The target was the stress-response A/B barrel domain-containing protein from Pseudomonadota.

Target sequence: MLRQITMVRFKDDAPESVVDDIGTGFRDLVGVVPGIHRFEFGPNLALMDDTFHYALVIDFESEEAWQAYQEHPKHVDFANAFTPYIENAARAHYDVSG

Starting binder: SEEVERVFAEVDEIIGEPTIPAIYEKVKALRERLISEGSEQVLIRMARVLLGAVEEMMAAGDDDVEKLQARLRNALRRFKEIARIEREQEQQ

Here is the predicted structure of the unmutated complex.
């Protein structure tokens, strides 16, 4: 399986509704895209720092499933809706068993 | 807990202060008090994050109080979510 880790930081002036809706938006998106085997999303506990505000983990059954997710019209629409409010994001991808 | 909810209400009031120096002094005092009282770690982490945000803007010479208030409100909301999740996990 291919695991994606994503961390996001919102702009200081991001509306409260945008910040509230991002988790729901990811869950709805994951529910319609085939080939996703894990989805986790939550706030950074700030045990060390709060450089990023939220993290998500997505497991794709293959790189092909990841590519289909990236190109899915609902993912593109979701990304365009939230990108203006994101200050920074970081992503990592690695192979996991199972 | 009642302490967690009381502190969240206090932070909401602090965020409403009209100037960055006023917010700074009250966040700094809150953090010192929470540490001295041995408050829950979620509250102490929140106060550190809030104080860090104020200090960062002051160091940059950024005097936009509304921008700071928005950043602190988003942090408060995030810590309310963290506290809720931790409470739910303790009940499992």
């Amino acid at each position: 399986m291919l695991r994606q880790i994503t961390m996001v930081r919102f702009k200081d002036d991001a509306p409260e509704s945008v910040v509230d809706d991002i988790g729901t938006g990811f869950r709805d998106l994951v529910g319609v895209v085939p080939g996703i085997h894990r989805f986790e999303f939550g706030p950074n506990l700030a045990l060390m720092d709060d450089t990023f505000h939220y993290a998500l983990v997505i497991d794709f059954e293959s790189e092909e499933a990841w590519q289909a997710y990236q190109e899915h019209p609902k993912h593109v629409d979701f990304a365009n809706a939230f990108t203006p409010y994101i200050e920074n994001a970081a992503r990592a991808h690695y192979d996991v068993s199972g | 807990s009642e302490e967690v909810e009381r502190v969240f209400a206090e932070v909401d009031e602090i965020i409403g202060e009209p100037t960055i120096p006023a917010i700074y002094e009250k966040v700094k005092a809150l953090r010192e008090r929470l540490i001295s009282e041995g408050s829950e770690q979620v509250l102490i982490r929140m106060a550190r994050v809030l104080l860090g945000a104020v200090e960062e803007m002051m160091a940059a010479g950024d005097d936009d109080v509304e921008k700071l208030q928005a950043r602190l409100r988003n942090a408060l909301r995030r810590f309310k979510e963290i506290a809720r999740i931790e409470r739910e996990q303790e009940q499992q």

All structures and binding effects here were computed rather than measured, and may be mistaken.

## Design 1: E86Q

E86, on binder helix 4, only grazed the target's L45. In silico, E86Q performed on a par with the starting binder, which remained the template, the best design so far. Q86 also just brushed L45, so charge probably mattered little here. Elsewhere, binder R78 gained a hydrogen bond to the backbone of target N44.

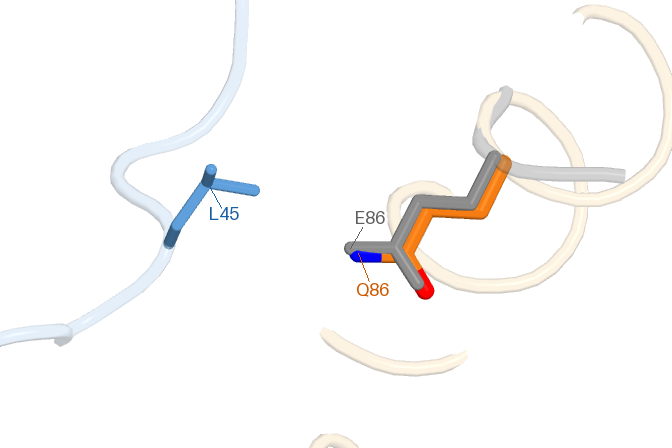
E86Q beside target L45, with the old side chain in gray, the new one in orange and the target in blue. Here and below, any dashes link polar atoms that lie close in one sampled model; the text counts only contacts that most of the models share.

## Design 2: R45I

On binder helix 3, R45 hydrogen-bonded to the backbone of target L45 and lay against L47. R45I matched the template in silico and was not kept. I45 touched target A46 instead, and binder R78 again bonded to target N44, perhaps offsetting the lost contacts.

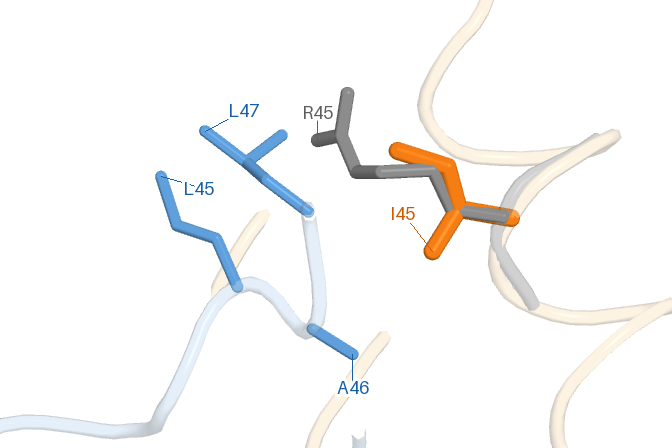
R45I with target L45, A46 and L47.

## Design 3: R77H+I85M

On binder helix 4, R77 formed salt bridges with target E16 and D20, while I85 rested on target P43. The computed result for R77H+I85M was a tie, so the template stood. H77 touched E16 and hydrogen-bonded to D20, and M85 still met P43, suggesting that the salt bridges were replaceable.

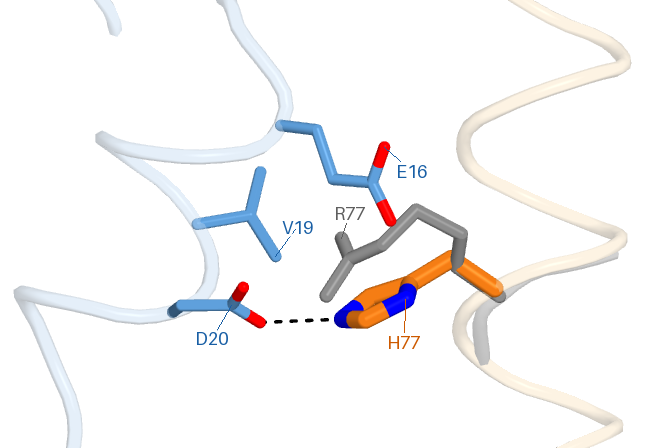
R77H with target E16, V19 and D20.

## Design 4: R78Q

R78, on binder helix 4, lay against target P43, H53 and Y54 and formed a salt bridge with D50. R78Q underperformed badly in silico. The binder could not be placed reliably, plausibly because glutamine lacked both the reach and the charge for this site.

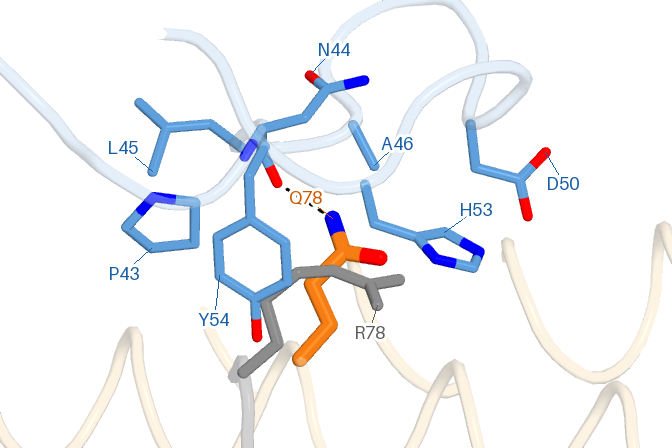
R78Q with target P43, D50, H53, Y54 and nearby residues.

## Design 5: V49F

V49, on binder helix 3, sat against target D50. With V49F, the design underperformed by a wide margin in silico. No dependable binding arrangement emerged; the aromatic ring may have been too bulky to fit beside the target loop.

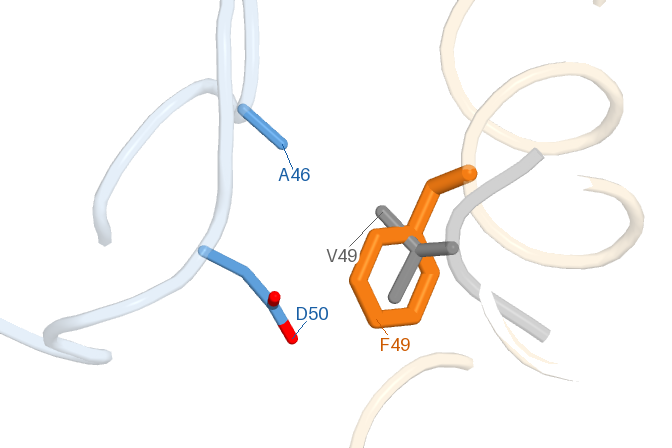
V49F with target A46 and D50.

## Design 6: R77V+R78A

Binder R77 paired with target E16 and D20, and binder R78 with target D50. Replacing both through R77V+R78A caused severe underperformance in silico and left the complex uncertain. Losing R78 might have sufficed, given design 4, but neither swap was tested alone.

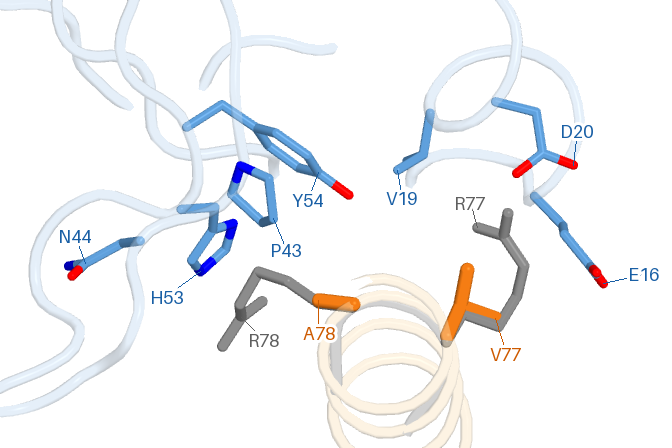
R77V+R78A laid onto the template's pose, with target E16, D20, P43, H53 and Y54.

## Design 7: N74L

N74, on binder helix 4, hydrogen-bonded to the backbone of target A14. N74L outperformed the template in silico and was carried forward. L74 nestled against target E16, and binder R78 gained the bond to target N44, which had brought no net gain in designs 1 and 2. The likelier benefit was leucine's packing, since even glutamate offers a nonpolar stretch of side chain.

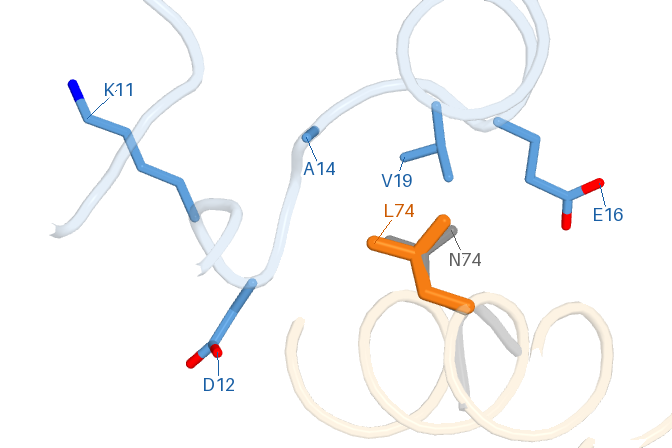
N74L with target K11, D12, A14, E16 and V19.

## Design 8: I85F

Binder I85 rested on target P43. In silico, I85F underperformed the new template. F85 found no lasting contact with the target, so its rigid ring apparently suited this spot less well than isoleucine or the flexible methionine of design 3.

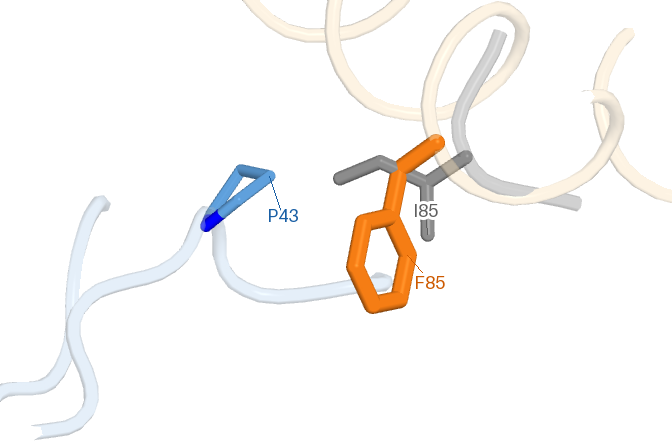
I85F beside target P43.

## Design 9: R48Q+R78E

R48, on binder helix 3, hydrogen-bonded to the backbone of target A46, while binder R78 engaged target P43, N44, D50, H53 and Y54. R48Q+R78E greatly underperformed in silico, with no trustworthy placement of the binder. Glutamate near D50 would be expected to repel it, although R48Q could also have contributed.

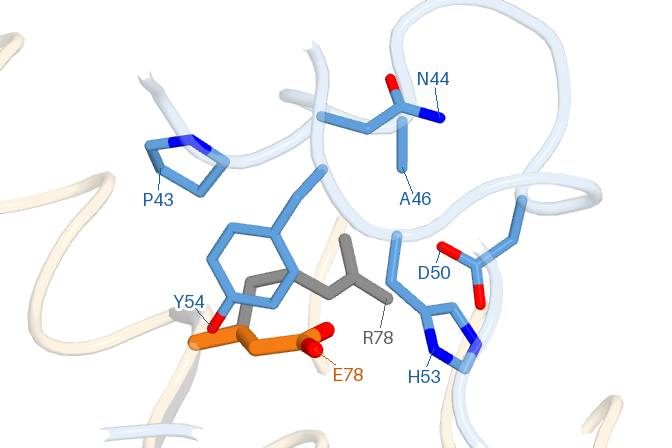
R78E laid onto the template's pose, with target P43, N44, D50, H53 and Y54.

## Design 10: F79Y+I85Q

On binder helix 4, F79 skimmed target L45 and A46, and I85 met target P43. F79Y+I85Q underperformed heavily in silico, and its contacts could not be established. Both swaps added polar groups near nonpolar target residues, a possible cost that could not be assigned to either alone.

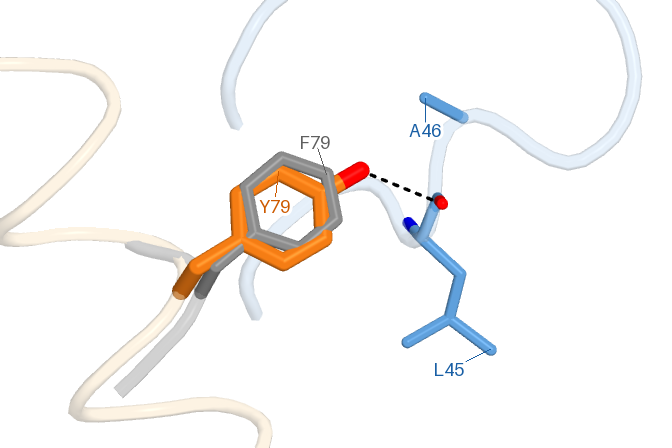
F79Y with target L45 and A46.

## Design 11: K67Y+R73Q

Also on binder helix 4, K67 leaned on target D12, while R73 scarcely reached target E16. In silico, K67Y+R73Q underperformed sharply. Yet Y67 kept the D12 contact and added a hydrogen bond to it, and Q73 still grazed E16. These contacts did not explain the loss, though removing positive charge near acidic residues may have mattered.

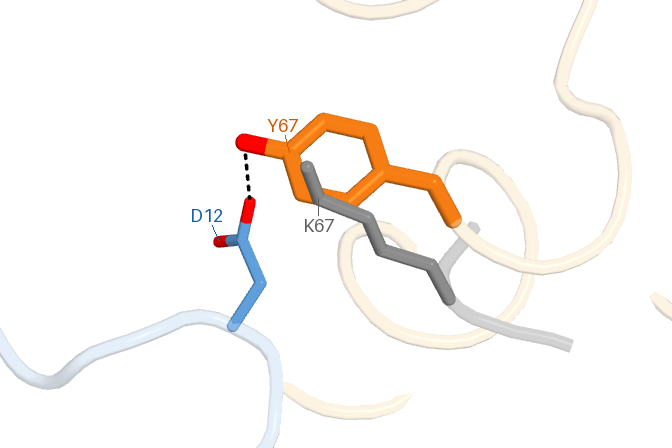
K67Y beside target D12.

## Design 12: R45I+R48F

Binder R45 and R48 hydrogen-bonded to the target backbone at L45 and A46, respectively. R45I+R48F underperformed by a large margin in silico and yielded no credible complex. Neither new side chain could donate a hydrogen bond, which probably loosened the modelled hold on this loop. Design 2 cast suspicion on R48F or the combination, but had used an earlier template.

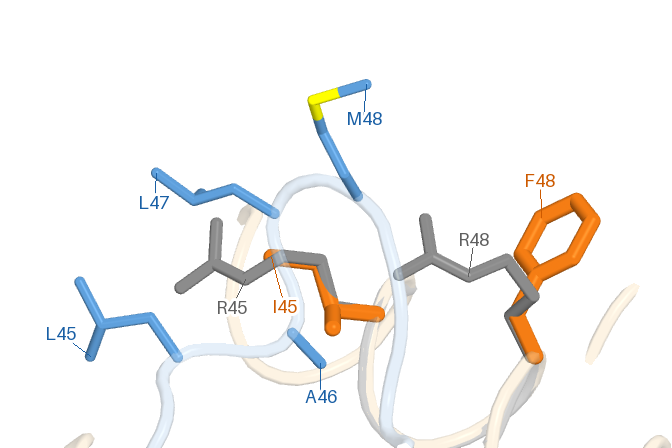
R45I+R48F laid onto the template's pose, with target L45, A46, L47 and M48.

## Design 13: R77M+E81Q

On binder helix 4, R77 formed salt bridges with target E16 and D20, and E81 touched target P43. R77M+E81Q outperformed in silico, and both swaps joined N74L in the template. M77 lay across target E16, V19 and D20, while Q81 hydrogen-bonded to target D20 and Y54 and rested against the latter. Methionine plausibly added nonpolar packing, and a neutral amide could approach D20 without repulsion, but their shares of the gain were unknown.

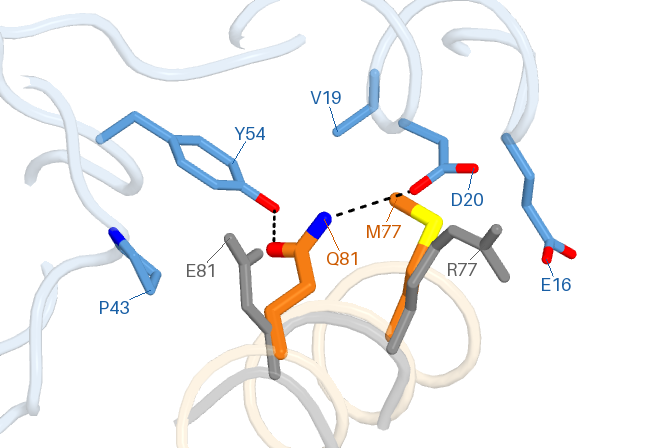
R77M+E81Q with target E16, V19, D20, P43 and Y54.

## Design 14: R71L

R71, on binder helix 4, touched target D12 and lay near the like charge of target R9. R71L strongly underperformed the updated template in silico. L71 still met D12 and the apparent repulsion was gone, so the contacts left the result unexplained. Attraction to D12, the arginine's salt-bridge partner in the starting binder, may still have counted.

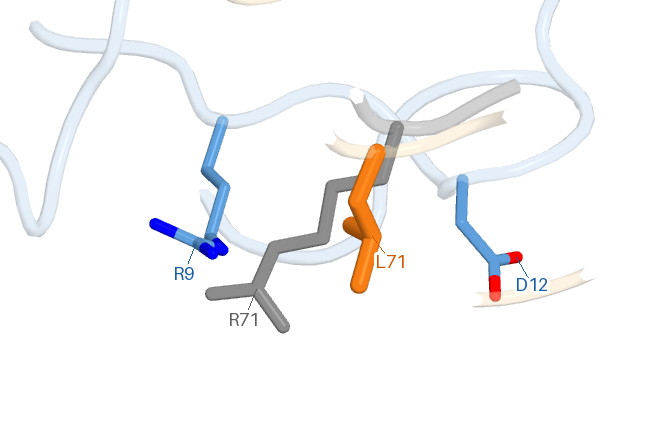
R71L with target R9 and D12.

## Design 15: R45I

Binder R45 still bonded to the backbone of target L45 and touched L47. This time R45I underperformed in silico. I45 met only target A46, as in design 2. One possible difference was that the template already had the bond from binder R78 to target N44, so gaining it could no longer compensate.

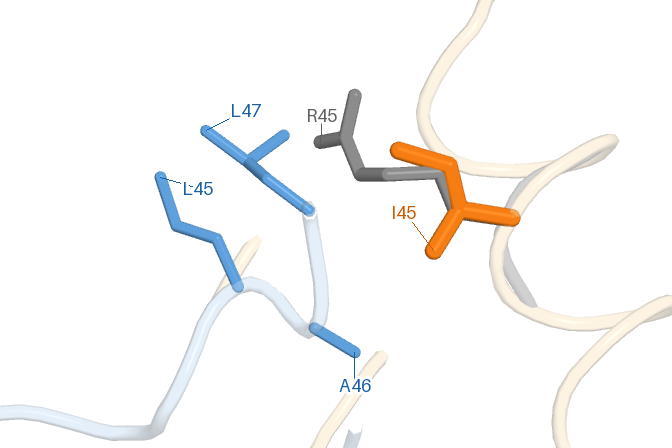
R45I with target L45, A46 and L47.

## Design 16: R48K+M77R

Binder R48 bonded to the backbone of target A46, and binder M77 covered target E16, V19 and D20. In silico, R48K+M77R underperformed, leaving the template unchanged. K48 merely brushed target M48, while R77 recovered its salt bridges but lost V19. Either the missing backbone bond or the reduced packing could have been responsible.

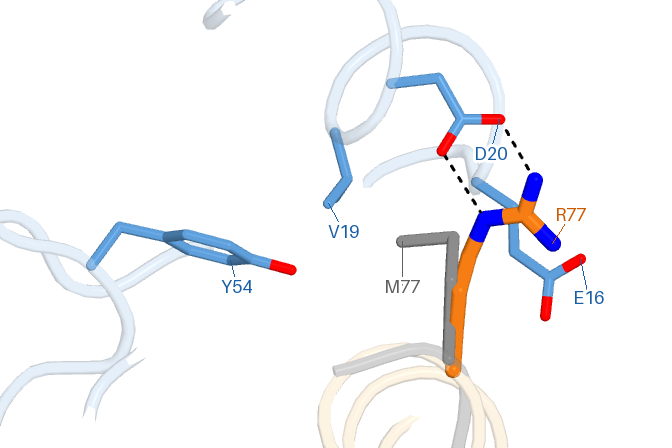
M77R with target E16, V19, D20 and Y54.

## What the predictions favored

The best overall was design 13, carrying N74L+R77M+E81Q. It outperformed the starting binder in silico, and its interface was predicted with confidence.

Final binder: SEEVERVFAEVDEIIGEPTIPAIYEKVKALRERLISEGSEQVLIRMARVLLGAVEEMMAAGDDDVEKLQARLRLALMRFKQIARIEREQEQQ

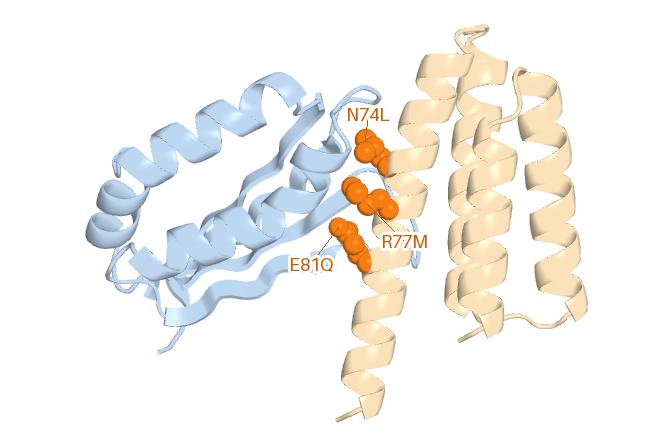
The final complex, with the target in pale blue, the binder in pale orange and the side chains of N74L+R77M+E81Q as orange spheres.

On binder helix 4, the predictions favored arginine at 78, reaching target P43, N44, D50, H53 and Y54; every design that replaced it fared far worse. Facing the target helix bearing E16, V19 and D20, they preferred leucine at binder position 74 and, as a pair, methionine at 77 with glutamine at 81. That acidic patch thus appeared to reward nonpolar packing and neutral hydrogen bonding. Near target D12, they favored keeping binder R71 and, less certainly, K67 and R73. Aliphatic side chains covered target P43 from binder positions 82 and 85, though 82 was never varied.

On binder helix 3, the predictions favored arginines at 45 and 48 to bond with the target loop's backbone, and a compact valine at 49. They argued against phenylalanine at 49 or 85, against adding polarity at 79 and 85 together, and against trading away the arginine at 71 or 78.